# Changing a minibinder against N-acetylmuramoyl-L-alanine amidase

The target was N-acetylmuramoyl-L-alanine amidase, possibly a single domain of it: MGWVTEVAAVPKTAPQAHTVMISAGHSDTDPGAVARGVTEAEIVLEFRDLLSQALARQGIRHLTDGDAGDNLPLREAVKIAAGADIAIEFHCNAATPAATGTETLSRRSAYPLAGRLCEVTAAVLGIASRGTKPEDAGQHHRLAFVSDGGGIIHELFFLTNAGDLQQYMLHREVLADRLARVIAEHARDDKR

The starting minibinder was: MKDEAVKELKEKIRKLETDEEFEEFLESKEFQKILKKYAKEKGSDKAKLVFFAIAYEVQKEKRR

This is the structural model for those sequences.
């Protein structure tokens, strides 16, 4: 049916000032990177669901770009991101086995949130933060999510790195909880 | 947890001597067969990453 799912939430403390959308960069029909017995799609689809559940526990209403094995094509994801105050799409990097760390890619206006997502991810996983990159720092196959949609791409870790994957698998639920708190704080801050 | 697939997984992992053997096991047909048992026991095709997470926990606990 529709790829966009609105998830209801129980209100917590402060009213939600900003709309939130979370997205998986890959799907069952577009697996992305493949390494170490898993696909990027499997990781980011599950993480989107873990994060959505954590956001709901934080009382944050949000849109997802689908459920189960579905996401949105780039063009559609960009449209939803452009209509949201906070939009984050999750990916995994792949390179040499030694490449490691977490990074985000965003417009400059999103650096406070994008930087915090990086810092928290690095801390929870015990891997390096590679920092937040600007939209013109290179090419990303879904760059329009940032450049046209105004969203954040978050490369959680390097799928091709055994240590990164191990840390992710051990801590992925804690990571989802911690990122949900970061997003909730930002979504409740009406300065934006 | 009394899952037969998890019990089998733990037994297999505990016999592995190196991190390389562990990584090879996770990519093996043997692992896939045990994963299929786990998915059937749980009634869910979303079982893969949960099973991978259990495997990594078991490997960490070996402390060799």
């Amino acid at each position: 049916m529709g790829w966009v799912t609105e998830v209801a939430a129980v209100p917590k403390t402060a009213p939600q000032a900003h709309t939130v959308m979370i997205s998986a960069g890959h799907s069952d029909t577009d697996p992305g990177a493949v390494a170490r017995g898993v696909t990027e799609a499997e990781i980011v689809l599950e993480f989107r669901d873990l994060l959505s559940q954590a956001l709901a526990r934080q009382g944050i209403r949000h849109l997802t770009d689908g459920d189960a094995g579905d996401n949105l094509p780039l063009r559609e994801a960009v449209k939803i991101a452009a209509g949201a105050d906070i939009a984050i799409e999750f990916h995994c990097n792949a390179a040499t086995p030694a490449a490691t760390g977490t990074e985000t890619l965003s417009r400059r206006s999103a650096y406070p949130l994008a930087g915090r997502l990086c810092e928290v991810t690095a801390a929870v996983l015990g891997i390096a933060s590679r920092g937040t990159k600007p939209e013109d720092a290179g090419q990303h196959h879904r760059l329009a999510f940032v450049s046209d949609g105004g969203g954040i791409i978050h490369e959680l870790f390097f799928l091709t790195n055994a240590g990164d994957l191990q840390q992710y698998m051990l801590h992925r639920e804690v990571l989802a909880d911690r990122l949900a708190r970061v997003i909730a704080e930002h979504a409740r801050d009406d300065k934006r | 947890m009394k899952d037969e697939a998890v019990k089998e997984l733990k037994e297999k992992i505990r016999k592995l001597e190196t991190d390389e053997e562990f990584e090879e096991f996770l990519e093996s047909k043997e692992f896939q067969k045990i994963l299929k048992k786990y998915a059937k026991e749980k009634g869910s095709d979303k079982a893969k990453l949960v099973f991978f997470a259990i495997a990594y926990e078991v490997q960490k606990e070996k402390r060799r």

All structures and outcomes here came from computation, and none was measured in an experiment.

Round 1. With K48Y, the binder was predicted to bind far worse, and the starting design stayed in place. Lys48, on the binder's fourth helix, had formed a salt bridge with the target's Glu42, hydrogen-bonded to the backbone of Gly37, and rested against Val38 and Glu42. The tyrosine variant could not be placed on the target with confidence, so its contacts were unknown. Tyrosine has neither lysine's positive charge nor its flexibility, and probably could not serve the same partners.

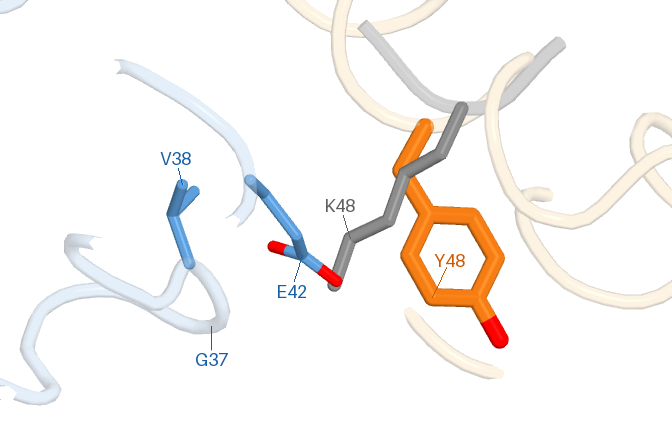
K48Y near the target's Gly37, Val38 and Glu42, with the old side chain in gray, the new one in orange and target residues in blue. Only one of the repeated predictions is pictured each time, with dashes for its possible hydrogen bonds; some don't hold up in repeat predictions, and the text doesn't count them.

Round 2. E57Y left predicted binding about the same and was not kept. Glu57, further along the fourth helix, had lain against the target's Leu170. Tyrosine preserved that contact and added a hydrogen bond to the Leu170 backbone. Such a bond can be worth little if it merely replaces one made to water, which may have been the case here.

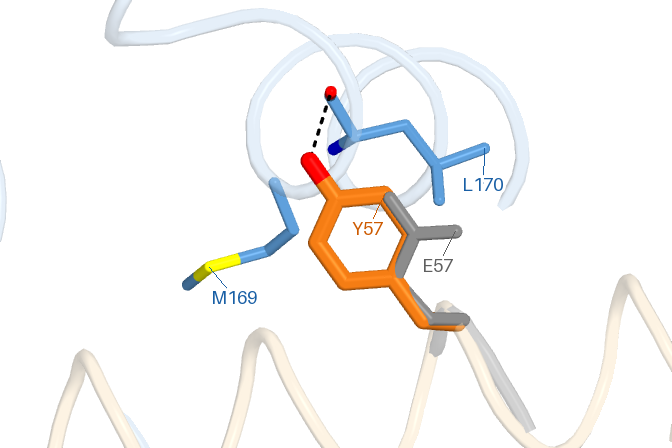
E57Y beside the target's Met169 and Leu170.

Round 3. F52M was predicted to bind better and became the best design so far. Phe52, on the fourth helix, had pressed against Gly37 and Val38 in a target loop, whereas methionine touched only Val38. The gain therefore did not come from added contact. One possible reason was that a slim, flexible hydrophobic side chain settled against this loop more easily than a rigid ring.

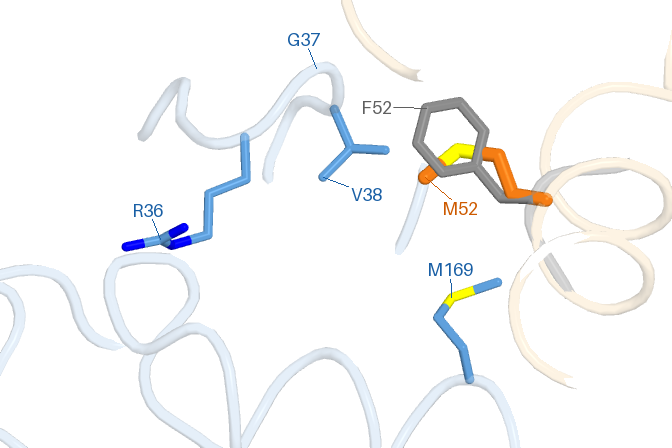
F52M with the target's Arg36, Gly37, Val38 and Met169.

Round 4. E23D made no appreciable difference to predicted binding and was set aside. Glu23, on the binder's second helix, had formed a salt bridge with the target's Arg36, and aspartate did the same despite being one carbon shorter. Elsewhere, the binder's Lys46 gained a salt bridge with the target's Asp28, without evident benefit. Either acid seemed able to reach Arg36.

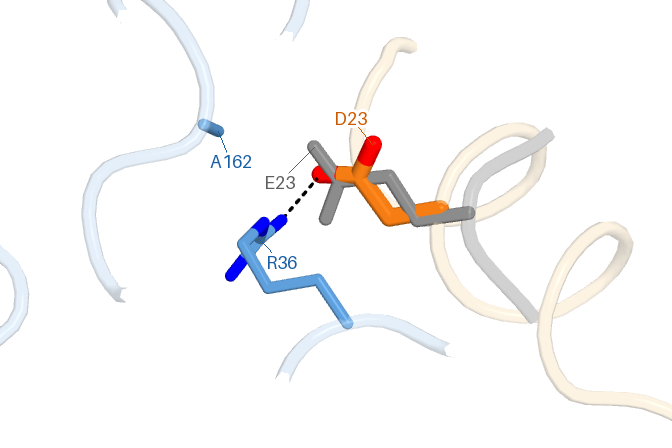
E23D with the target's Arg36 and Ala162.

Round 5. After K29E, the binder was predicted to bind about as well as before, so lysine stayed. Position 29, on the third helix, had no lasting contact with the target as either lysine or glutamate. Reversing the charge probably mattered little because there was no partner to attract or repel.

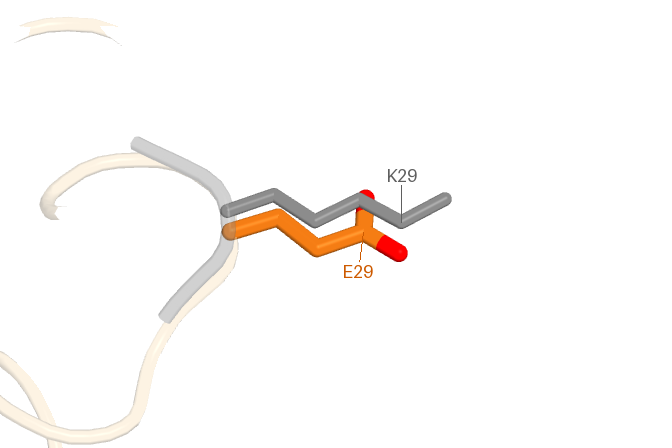
K29E, with no target residue near enough to be drawn.

Round 6. M52Y was predicted to bind worse, and Met52 was retained. Methionine had touched the target's Val38, while tyrosine lay against both Gly37 and Val38 and hydrogen-bonded to the Gly37 backbone. On contacts alone, tyrosine looked the stronger choice. Yet both aromatic residues tried here had reached Gly37 and both fared worse than methionine, suggesting that a ring fitted awkwardly against the loop.

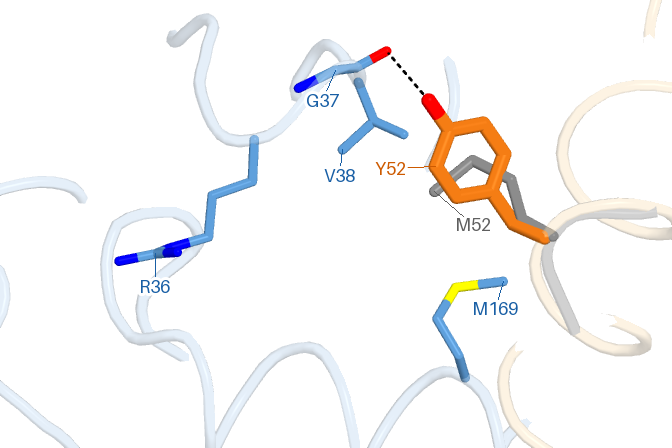
M52Y with the target's Arg36, Gly37, Val38 and Met169.

Round 7. Predicted binding held roughly level with E57F, which was not carried forward. Phenylalanine leaned on the target's Leu170, just as Glu57 had. A hydrophobic ring might seem the natural neighbor for leucine, but glutamate, tyrosine and phenylalanine all performed alike, implying that this contact was insensitive to their chemistry.

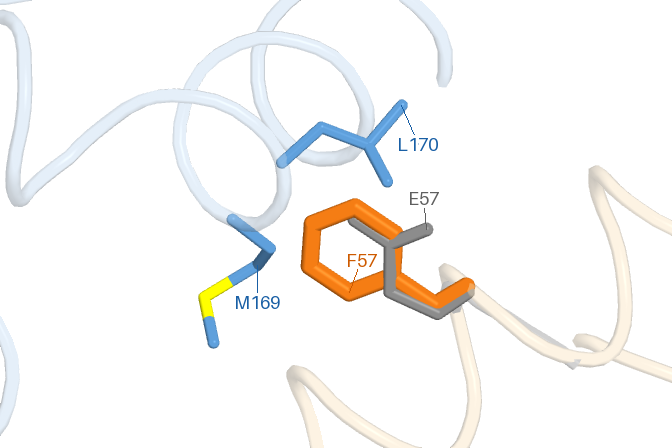
E57F beside the target's Met169 and Leu170.

Round 8. K60V was predicted to bind neither better nor worse and was not adopted. Lys60, toward the end of the fourth helix, had touched the target's Leu170. Valine touched both Leu170 and Gln166, but the binder's Tyr56 lost its own contact with Leu170. The gain and the loss may have offset each other.

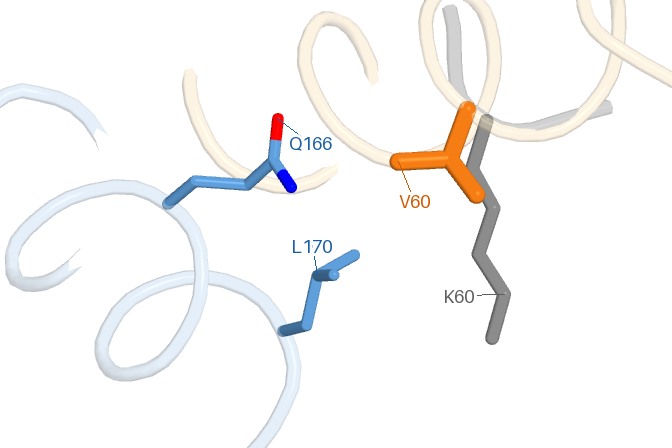
K60V with the target's Gln166 and Leu170.

Round 9. The change K48R was predicted to bind far worse, so Lys48 remained. Arginine kept the salt bridge with the target's Glu42 and the hydrogen bond to the Gly37 backbone. It no longer nestled against Glu42 as lysine had, although the binder's Leu49 picked up contact with that residue. These small shifts did not readily explain so large a drop. Taken with the tyrosine result, they suggested that the site needed lysine's narrow shape and compact charged tip, and that positive charge alone was insufficient.

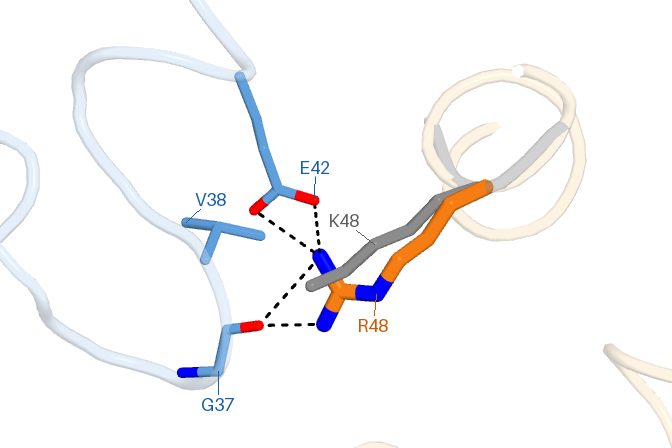
K48R near the target's Gly37, Val38 and Glu42.

Round 10. L49F also gave a design predicted to bind far worse, and it was discarded. Leu49, on the fourth helix, had sat against the target's helical residues Ile43, Glu46 and Met169. Phenylalanine kept these contacts and extended to Val38 and Glu42. Meanwhile, the binder's Glu27 gained a hydrogen bond to the backbone of the target's Arg36, and its Tyr56 exchanged contact with Leu170 for Leu165. These movements suggested that the ring was too large for the space leucine filled and had nudged the binder out of position.

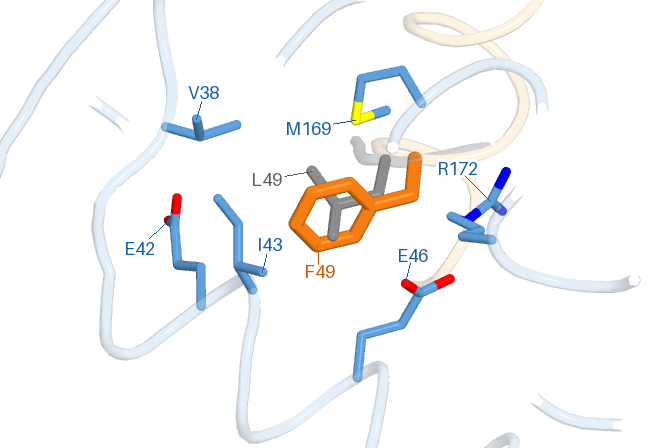
L49F among the target's Val38, Glu42, Ile43, Glu46, Met169 and Arg172.

Round 11. With V50Y, the binder was predicted to bind worse, and the change was dropped. Val50, early in the fourth helix, had only grazed the target's Glu46 and Arg172. Tyrosine brushed Arg172 alone. Such faint contacts offered little explanation, though a bulky ring may have been hard to accommodate at this edge of the interface.

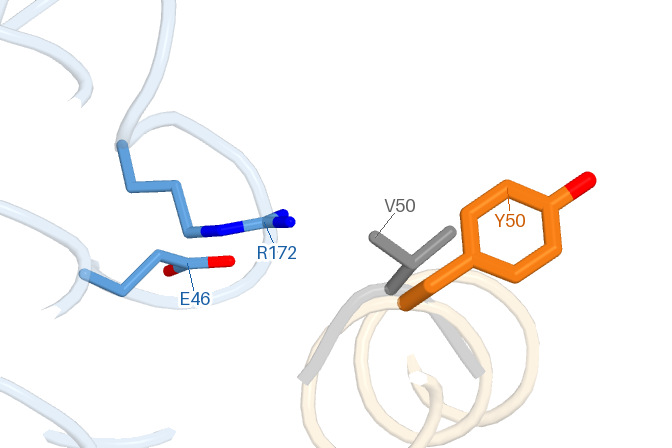
V50Y near the target's Glu46 and Arg172.

Round 12. V50P was predicted to bind better and joined Met52 in the best design so far. Like valine, proline made only glancing contact with the target's Glu46 and Arg172, so the contacts did not account for the gain. Proline usually disrupts the middle of a helix but is often tolerated near its start. It may have stiffened the binder's backbone beside Lys48 and Leu49 while avoiding tyrosine's bulk.

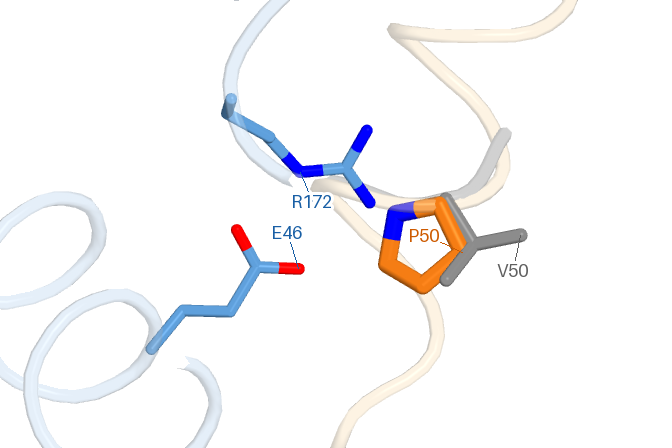
V50P near the target's Glu46 and Arg172.

Round 13. E23D, now made in the design carrying Pro50, left predicted binding essentially unchanged, and Glu23 stayed. Aspartate again preserved glutamate's salt bridge with the target's Arg36. The agreement with round 4 supported the view that the two lengths of acid were interchangeable here.

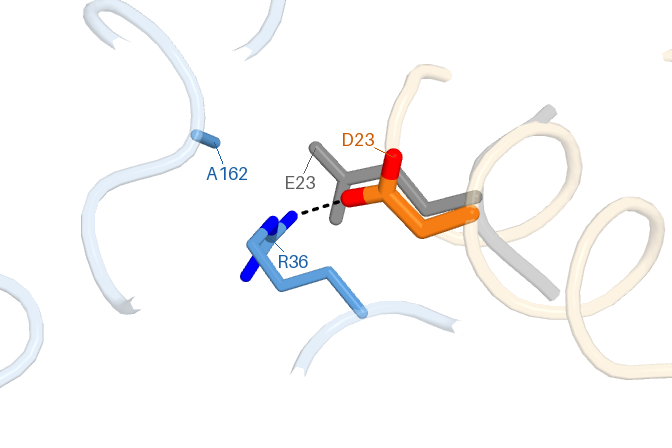
E23D in the Pro50 design, with the target's Arg36 and Ala162.

Round 14. The R64K variant was predicted to bind about equally well and was not kept. Position 64 lay in the loop at the binder's C-terminus, where neither arginine nor lysine engaged the target consistently. Exchanging these same residues had been very costly at position 48, which showed how much the effect of a conservative change depended on its location.

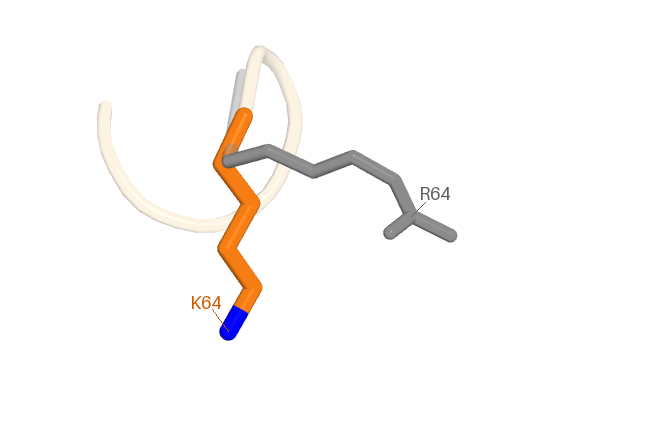
R64K, with no target residue close enough to appear.

Round 15. K60V, made in the Pro50 design, had no clear effect on predicted binding, so Lys60 was retained. Valine again added the target's Gln166 to lysine's contact with Leu170. The binder's Tyr56 moved from Leu170 to Leu165, and its Lys46 lost touch with the target's Ala68. As in round 8, contacts seemed to be redistributed without net benefit.

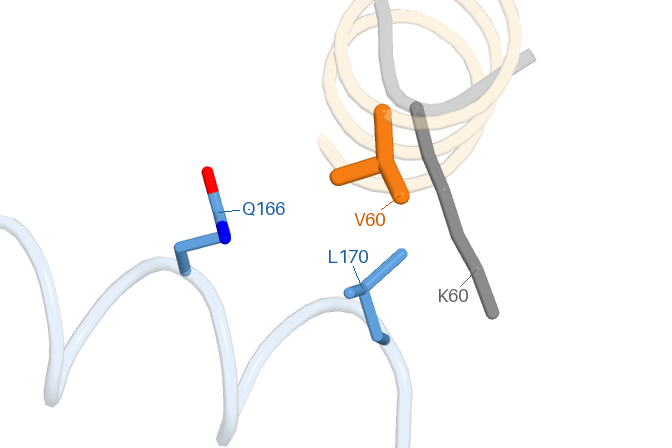
K60V in the Pro50 design, with the target's Gln166 and Leu170.

The best design overall carried V50P/F52M, had a confidently modelled interface, and was predicted to bind better than the starting design: MKDEAVKELKEKIRKLETDEEFEEFLESKEFQKILKKYAKEKGSDKAKLPFMAIAYEVQKEKRR

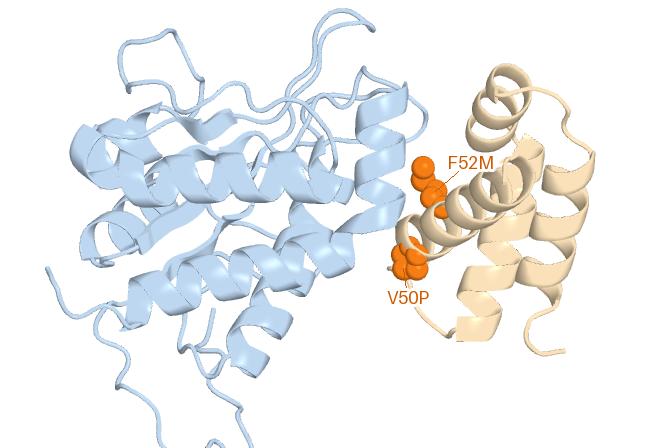
The whole final complex, with the target in pale blue, the binder in pale orange and the side chains that differ from the start as orange spheres.

Against this target, the predictions favored an interface built mainly on the binder's fourth helix. Position 48 needed lysine, paired with the target's Glu42 and the Gly37 backbone, and position 49 did best with leucine against Ile43, Glu46 and Met169. Flexible methionine was preferred at position 52, against Val38, and proline at position 50, where the target was only grazed.

Around this core, either acid at binder position 23 paired with the target's Arg36. The binder's Tyr56 covered the target's Gln166, Met169 and Leu170, its Glu27 rested on Arg36, and its Lys46 met Asp49 and Ala68, but none of these three positions was varied. Binder positions 29, 57, 60 and 64 tolerated the changes tried without predicted gain. The changes to avoid were arginine at position 48 and the aromatic rings tried at positions 48, 49, 50 and 52, which lowered predicted binding even where they added contacts.